Engineer: What surface of the target does this binder cover?

Analyst: A stretch of beta strands and their neighbouring loops on protein-L-isoaspartate carboxylmethyltransferase from Microbacterium sp., where hydrophobic side chains lie among charged ones. Every structure and outcome here comes from computed predictions, with no laboratory measurement behind it.

Engineer: The target sequence, possibly a single domain, is: MAFPNAQTLQTWVDEFRDLGYPSAGTLRVLARDGDAATEDGLLTVHLADAETSIYVEPESSASERWLITLEARDEPITLDPAAMLRLAGELASVSALCAFLEARSIAARADRTA

The starting nanobody, numbered sequentially rather than by an antibody scheme, is: QVQLVESGGGLVQAGGSLRLSCAASGFFRRILKSHWYRQAPGKEREWVAAIDMATGTTHYADSVKGRFTISRDNAKNTVYLQMNSLKPEDTAVYYCNVLARPSRRDMGFYWGQGTQVTVSA

Backbone model:
């Protein structure tokens, strides 16, 4: 059984969005089984200034760590300093998201073992 | 858009081997991760194996570890499942599922239509 499944991940993402982070609208839960959301899911994050999306997933079904994957690029991007600064802010938000998801994973796993 | 075709299924005796293929075609930028799932009649679909297409890192369900090997050929956009020491409980329709990018921005999961594997006692 997947943990978190896509339904649980969507709940945690909704909670994160309610905290009011500026980039919360760029988050998408991608469910492997679509609307059923009973299989695992993946979190995609659009990096507007990098013109790409990255993905975030648990390290494993047994881990509370969440990992971020930035894929190899096909082409370089060139950014002016202001765009670079905005990208740094987007990346900081992704790090905050992963910390939030880790806290939720720890809490949910503790509840299951109590 | 992304189209997946599984092949290589069939009837085999217990202890035998089969090699499944999942070939990707259509328009897409790249396949990121590939998985095999299986579904026996009257049972829920279960995960079998996964491979990261860039790194080659693999993961397996406990029920198949040591018997099944997932591999890839990026030049052909194809994923393989080598199944050895087959047991009757491996009988199922085997599906591939991929995480792929149709564009720089978009990602999606895509399913094949499945290939039947039947293992007789």
């Amino acid at each position: 059984m997947a943990f978190p499944n896509a339904q649980t991940l969507q709940t945690w993402v909704d909670e994160f969005r309610d905290l009011g982070y500026p980039s919360a609208g760029t988050l998408r839960v991608l469910a492997r089984d679509g609307d059923a959301a009973t299989e695992d899911g993946l979190l995609t994050v659009h990096l507007a200034d990098a013109e790409t999306s990255i993905y975030v997933e648990p390290e494993s079904s047994a881990s509370e760590r969440w990992l971020i994957t930035l894929e190899a690029r096909d082409e370089p991007i060139t950014l002016d300093p202001a765009a670079m600064l905005r990208l740094a802010g987007e990346l900081a938000s992704v790090s905050a998201l992963c910390a939030f998801l880790e806290a939720r994973s720890i809490a949910a796993r503790a509840d299951r073992t109590a | 858009q992304v189209q997946l075709v599984e092949s290589g299924g069939g009837l085999v005796q217990a202890g035998g081997s089969l090699r499944l293929s999942c070939a990707a075609s259509g328009f897409f930028r790249r396949i990121l991760k590939s998985h095999w799932y299986r579904q026996a009649p009257g049972k829920e679909r279960e995960w079998v194996a996964a491979i990261d297409m860039a790194t080659g890192t693999t993961h397996y369900a406990d029920s198949v570890k040591g018997r099944f090997t997932i591999s890839r050929d990026n030049a052909k956009n194809t994923v393989y499942l080598q199944m050895n020491s087959l047991k009757p409980e491996d009988t199922a329709v085997y599906y591939c599922n991929v995480l792929a990018r149709p564009s720089r921005r978009d990602m999606g999961f895509y399913w094949g239509q499945g290939t039947q594997v039947t293992v007789s006692a």

How does it sit?

Analyst: CDR1 meets the target's Y55, E57, E71 and the loop around D74. CDR3 lies across the strands, and binder H35, Y37, N97, F109 and W111 gather around target R32. Each candidate is compared with the incumbent, the best design so far.

Engineer: What does L32F do in the binder's CDR1?

Analyst: It is predicted to be harmful. The leucine rests against target Y55 and E71, whereas phenylalanine trades Y55 for S53. Binder R101 also loses its salt bridge to E71, so the larger ring may disturb its neighbours. A new bridge from binder R45 to target D33 does not compensate.

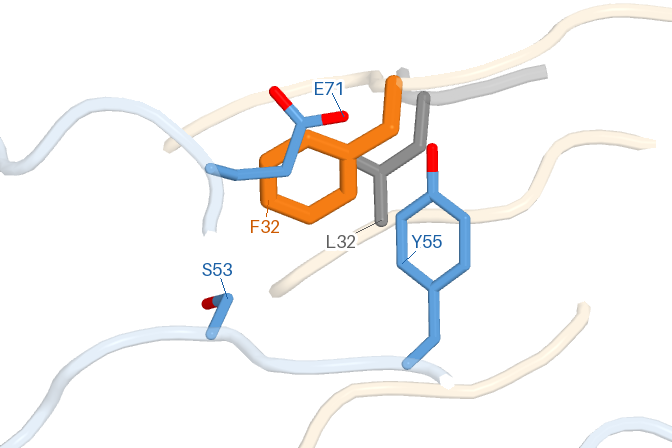
L32F beside target S53, Y55 and E71, with the old side chain gray, the new one orange and target residues blue. The close-ups each come from a single predicted structure, whose polar contacts are dashed; the text follows the consensus of the predictions, so the two can differ.

Engineer: And R105H with F109Y, both in CDR3?

Analyst: That candidate comes out behind in the prediction. Histidine moves from target H46 to E51 while keeping the backbone hydrogen bond to S53. Tyrosine touches the same target residues as phenylalanine: L30, A31, R32 and L42. Its hydroxyl might suit that greasy patch poorly, but either replacement could be responsible.

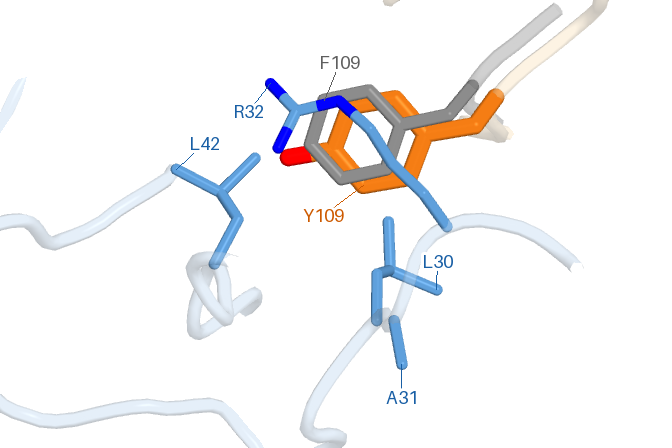
F109Y with target L30, A31, R32 and L42.

Engineer: What about N97D and F109W in the same loop?

Analyst: The calculation disfavors them. Aspartate turns a hydrogen bond with target R32 into a salt bridge, but tryptophan leaves L30, A31 and L42, touching only R32. Binder W111 loses its hold on R32 too. The added charge pairing apparently cannot offset the lost packing.

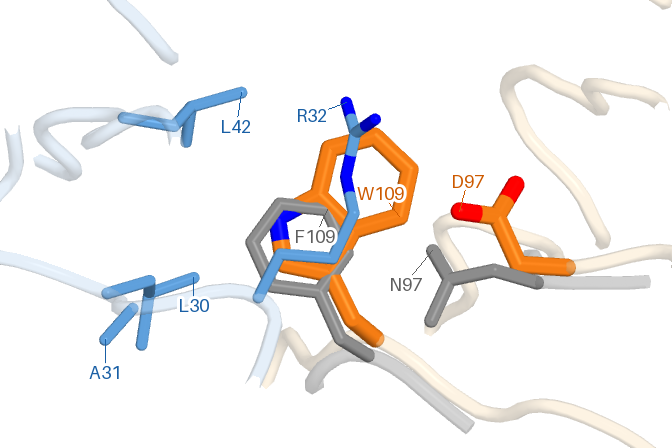
F109W and N97D with target L30, A31, R32 and L42.

Engineer: Suppose G108E is paired with F109M.

Analyst: The pair is predicted to be very harmful. In the incumbent, the glycine only brushes target L30 while the phenylalanine covers the hydrophobic patch. Afterwards the binder cannot be placed reliably, so there are no new contacts to interpret.

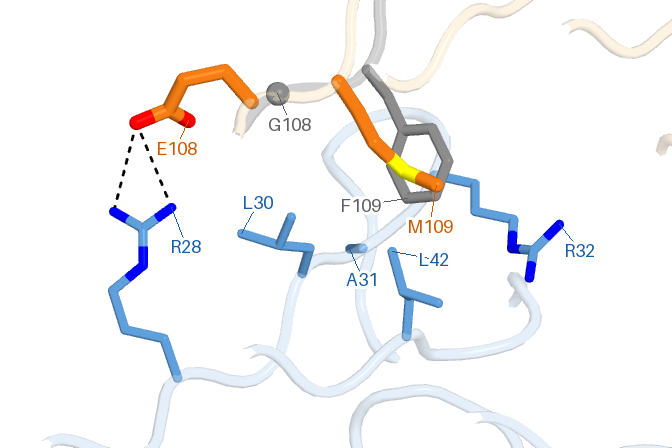
F109M and G108E with target R28, L30, A31, R32 and L42.

Engineer: How do D52S in CDR2 and R101H in CDR3 fare?

Analyst: They fall behind in the prediction. Neither aspartate nor serine at 52 makes lasting contact. Arginine 101 hydrogen-bonds to the target's S53 backbone and pairs with E71, but the shorter histidine merely grazes S53. The binder shifts, and its M107 leaves target Y55. Lost reach at 101 is a plausible cause.

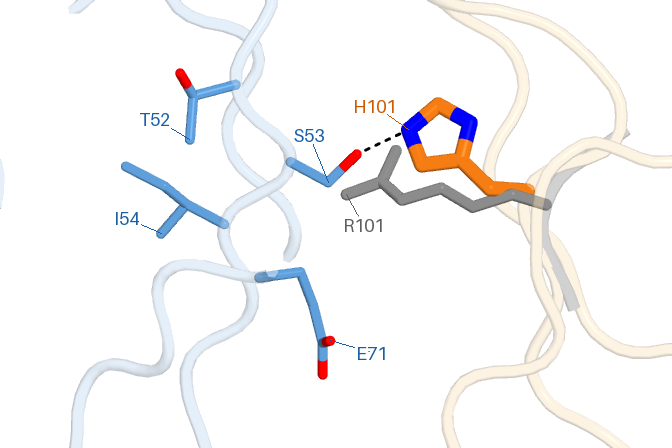
R101H with target T52, S53, I54 and E71.

Engineer: And R101H alongside F109D?

Analyst: This is strongly disfavored by the calculation, which finds no dependable arrangement for the complex. The arginine that reaches target S53 and E71 is gone, and a carboxylate replaces the ring against L30 and L42. Burying a charge there would probably be costly.

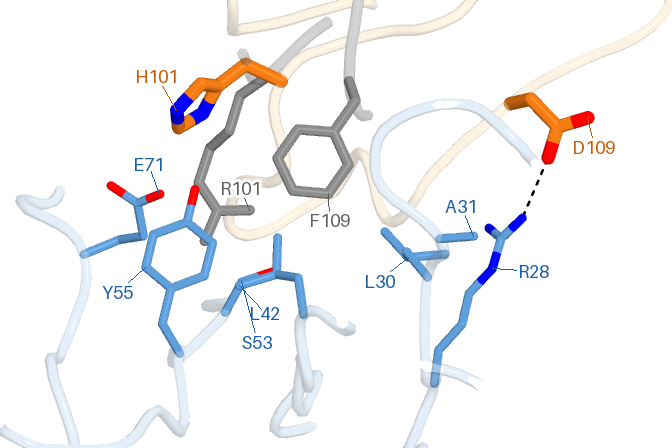
R101H and F109D with target R28, L30, A31, L42, S53, Y55 and E71.

Engineer: What happens with L32H and R101T?

Analyst: The candidate is predicted to be harmful. Histidine keeps the leucine's contacts with target Y55 and E71. Threonine hydrogen-bonds to E71, but gives up the salt bridge and the link to the S53 backbone. Binder R105 also lets go of target H46 and S53, which suggests a loosened CDR3 despite new salt bridges elsewhere.

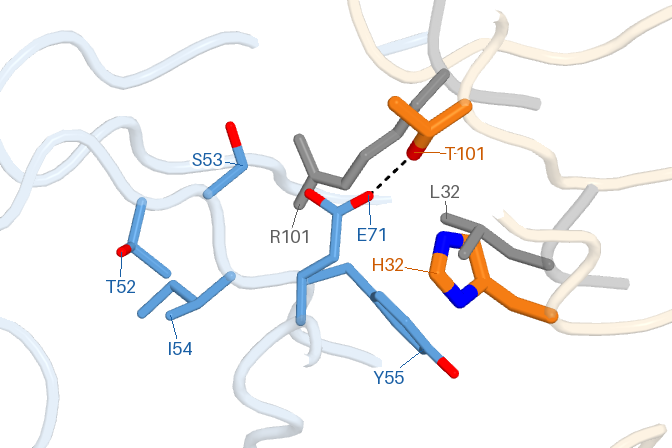
R101T and L32H with target T52, S53, I54, Y55 and E71.

Engineer: What of prolines, L32P and R105P?

Analyst: They come out far behind in the prediction, with no trustworthy placement of the binder. The leucine had rested on target Y55 and E71, and the arginine's backbone had bonded to S53. Proline restricts the backbone and has no amide hydrogen to donate, so it could distort either loop.

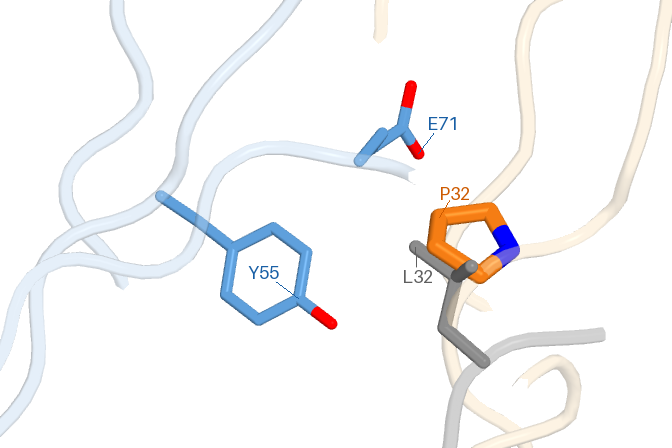
L32P with target Y55 and E71.

Engineer: How about D52H with R105Y?

Analyst: The calculation favors this candidate, and it becomes the incumbent. Where aspartate had no regular partner, histidine lies against target E71 and hydrogen-bonds to it. Tyrosine does likewise with E51, in place of arginine's contacts with H46 and S53. Binder R101 loses its salt bridge to E71. Both rings seem to suit the glutamates by offering a surface and a hydrogen-bond donor, though their contributions cannot be separated.

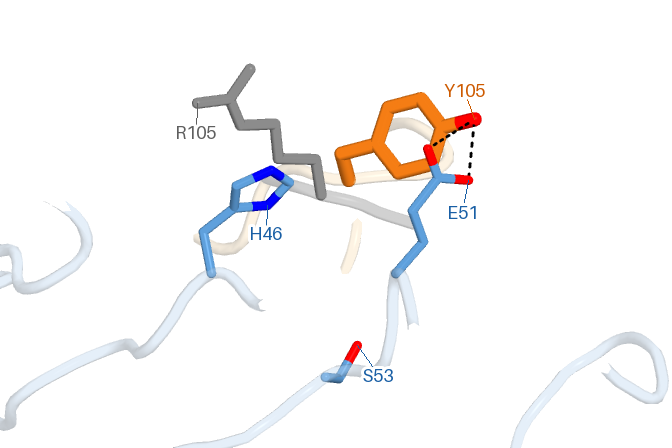
R105Y with target H46, E51 and S53.

Engineer: From there, what do Y105R and F109W give?

Analyst: A candidate predicted to be very harmful. The restored arginine hydrogen-bonds to target H46 but abandons E51. Tryptophan keeps L30, R32 and L42 while losing A31, and binder L99 comes away from target L42. The bigger ring may fit this patch less snugly, on top of the loss at E51.

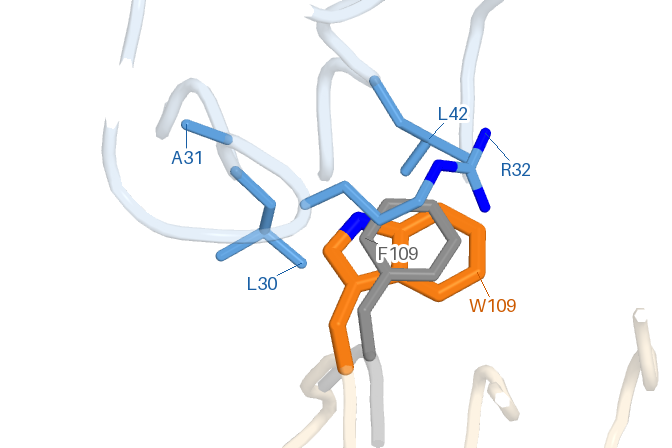
F109W with target L30, A31, R32 and L42.

Engineer: What about S34V in CDR1 and D106E in CDR3?

Analyst: They are predicted to be harmless, with no real gain, so the incumbent stays. Neither position touches the target consistently before or after, which probably explains the tolerance.

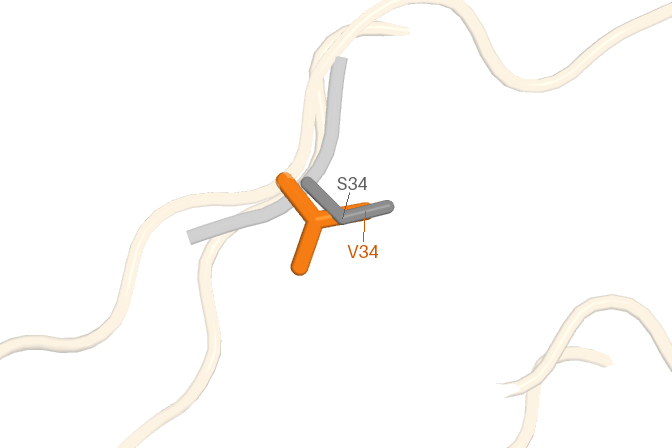
S34V, with no target residue near enough to draw.

Engineer: And H35W in CDR1 with G108E in CDR3?

Analyst: This candidate comes out ahead in the prediction, and both replacements are carried forward. Histidine 35 by now only skims target R32, whereas tryptophan presses against it, and a broad aromatic ring is a natural partner for arginine. Glutamate replaces the glycine's faint touch on target L30 with a salt bridge to R28. Binder R101 also gains a hydrogen bond to target T52. Either replacement could drive the gain, but the earlier failure with G108E now looks more like a problem with F109M or its context.

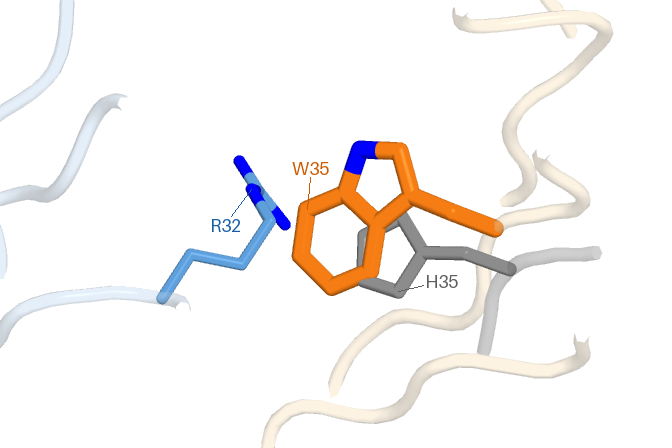
H35W with target R32.

Engineer: What do M107Y and F109E do in CDR3?

Analyst: The calculation disfavors them heavily and cannot settle on a binding position. Methionine had spread across target T44, S53, I54 and Y55, next to the patch under the phenylalanine. A stiff ring and a charge may both be poor substitutes in this closely packed region.

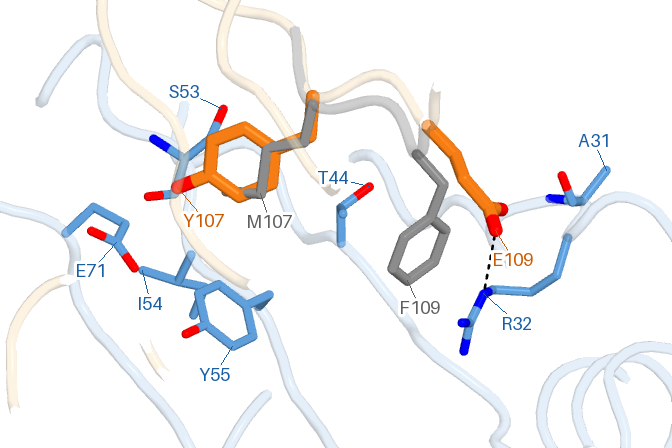
M107Y and F109E with target A31, R32, T44, S53, I54, Y55 and E71.

Engineer: How does L99I with R101Y, also in CDR3, compare?

Analyst: It lands far behind in the prediction. Position 99 swaps target Y55 for L42. Tyrosine 101 loses the arginine's hydrogen bonds to target T52 and the S53 backbone, only brushing those residues and E71. Binder Y105 moves from target H46 to R73 and D74, so the loop appears to slip without those bonds.

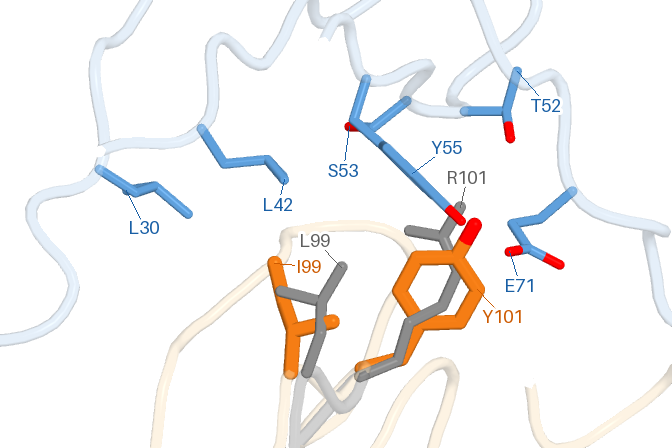
R101Y and L99I with target L30, L42, T52, S53, Y55 and E71.

Engineer: And R101L with F109D?

Analyst: Together they are predicted to be severely harmful. Leucine's side chain cannot hydrogen-bond and scarcely reaches target S53. Aspartate retains only target R32, leaving L30, A31 and L42. Binder Y37 and N97 lose their packing against R32, and binder K33 against target Y55, suggesting that the damage spreads.

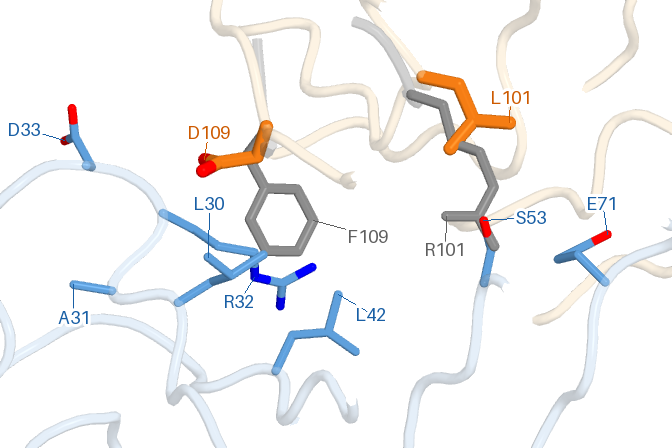
F109D and R101L with target L30, A31, R32, D33, L42, S53 and E71.

Engineer: What comes of N97Q and R104G in CDR3?

Analyst: The candidate comes out level in the prediction and is not kept. Glutamine preserves the contacts with target R32 and adds a hydrogen bond to its backbone. Glycine gives up arginine's salt bridges to target E51 and E75, but also removes a positive charge near R73. Other contacts rearrange, and the gains and losses may simply cancel.

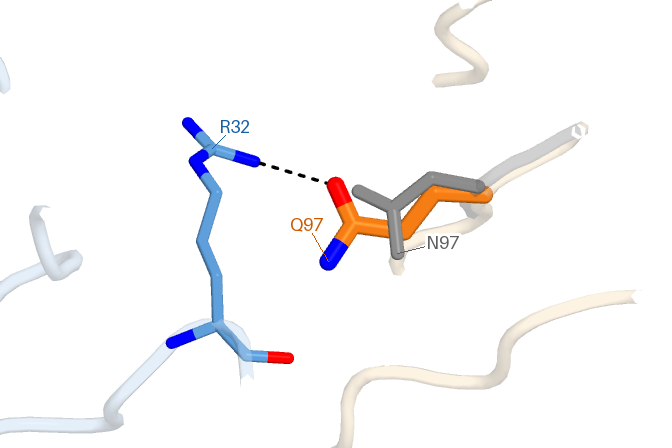
N97Q with target R32.

Engineer: What does D106E do alone?

Analyst: The calculation is indifferent to it, and the incumbent stands. Both acids stay clear of any persistent target contact, so the extra length seems to offer nothing.

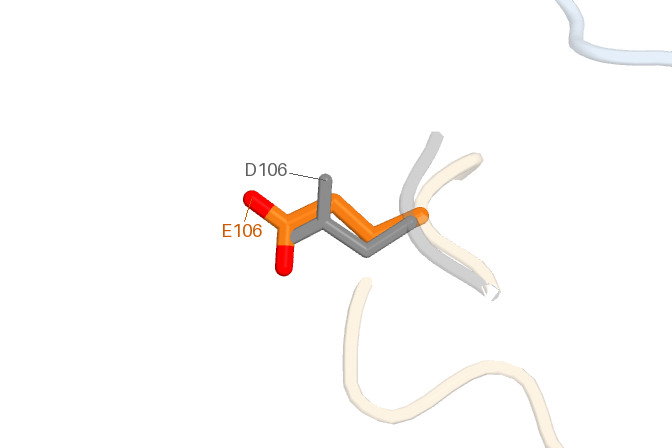
D106E, with no target residue near enough to draw.

Engineer: And P102V in CDR3?

Analyst: It is predicted to be helpful and joins the incumbent. Neither proline nor valine engages the target steadily. Nearby, binder R104 settles against target E51 and loses its salt bridge to E75. Removing proline may let the loop relax, but the contacts do not really explain the gain.

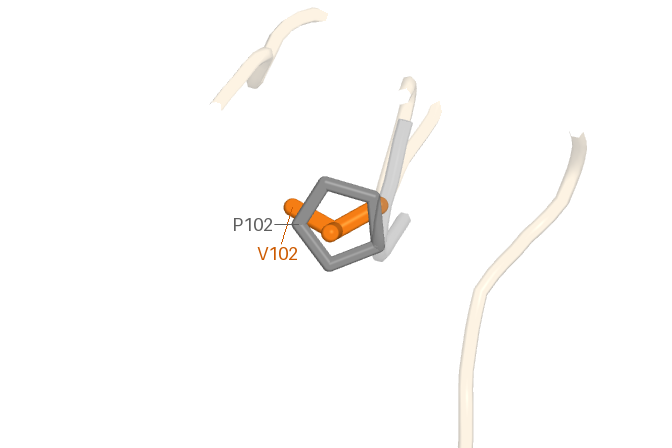
P102V, with no target residue near enough to draw.

Engineer: Which design is best overall?

Analyst: The one carrying H35W, D52H, P102V, R105Y and G108E. It comes out far ahead of the start, with a confidently predicted interface.

Its sequence is: QVQLVESGGGLVQAGGSLRLSCAASGFFRRILKSWWYRQAPGKEREWVAAIHMATGTTHYADSVKGRFTISRDNAKNTVYLQMNSLKPEDTAVYYCNVLARVSRYDMEFYWGQGTQVTVSA

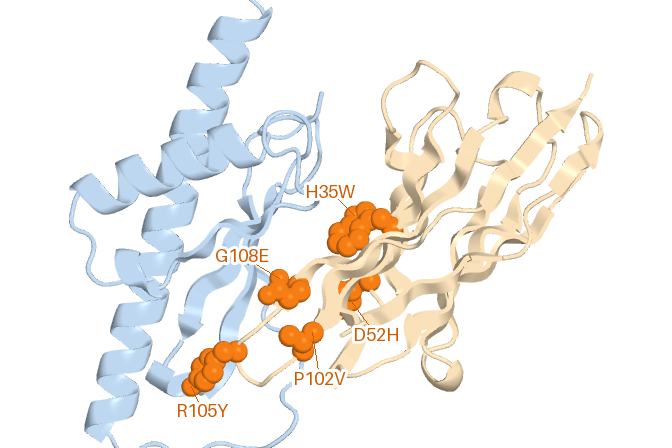
The whole final complex, with the target pale blue, the binder pale orange and side chains that differ from the start as orange spheres.

Engineer: So what does this target want from a binder?

Analyst: The predictions favor a packed core with polar partners around it. Binder F109 covers target L30, A31 and L42, and M107 lies across T44 and S53 to Y55. Target R32 is enclosed by binder W35, Y37, F109 and W111, with an amide at 97 to hydrogen-bond to it. Binder 101 does best with a long donor, arginine, that reaches the target's S53 backbone.

Around that core, they favor hydrogen-bonding rings at binder 52 and 105, facing target E71 and E51, and an acid at 108 facing R28. Binder R29 and R30 pair with target D74 and binder K33 with target E57, though these positions are never varied. Leucine is preferred to phenylalanine at binder 32, and valine to proline at 102, while 34 and 106 tolerate the replacements tried.

The predictions argue against replacing F109, especially with an acid, against replacing R101, and against prolines at binder 32 and 105. Those replacements all come in pairs, so the warnings rest on patterns and chemistry more than on isolated effects.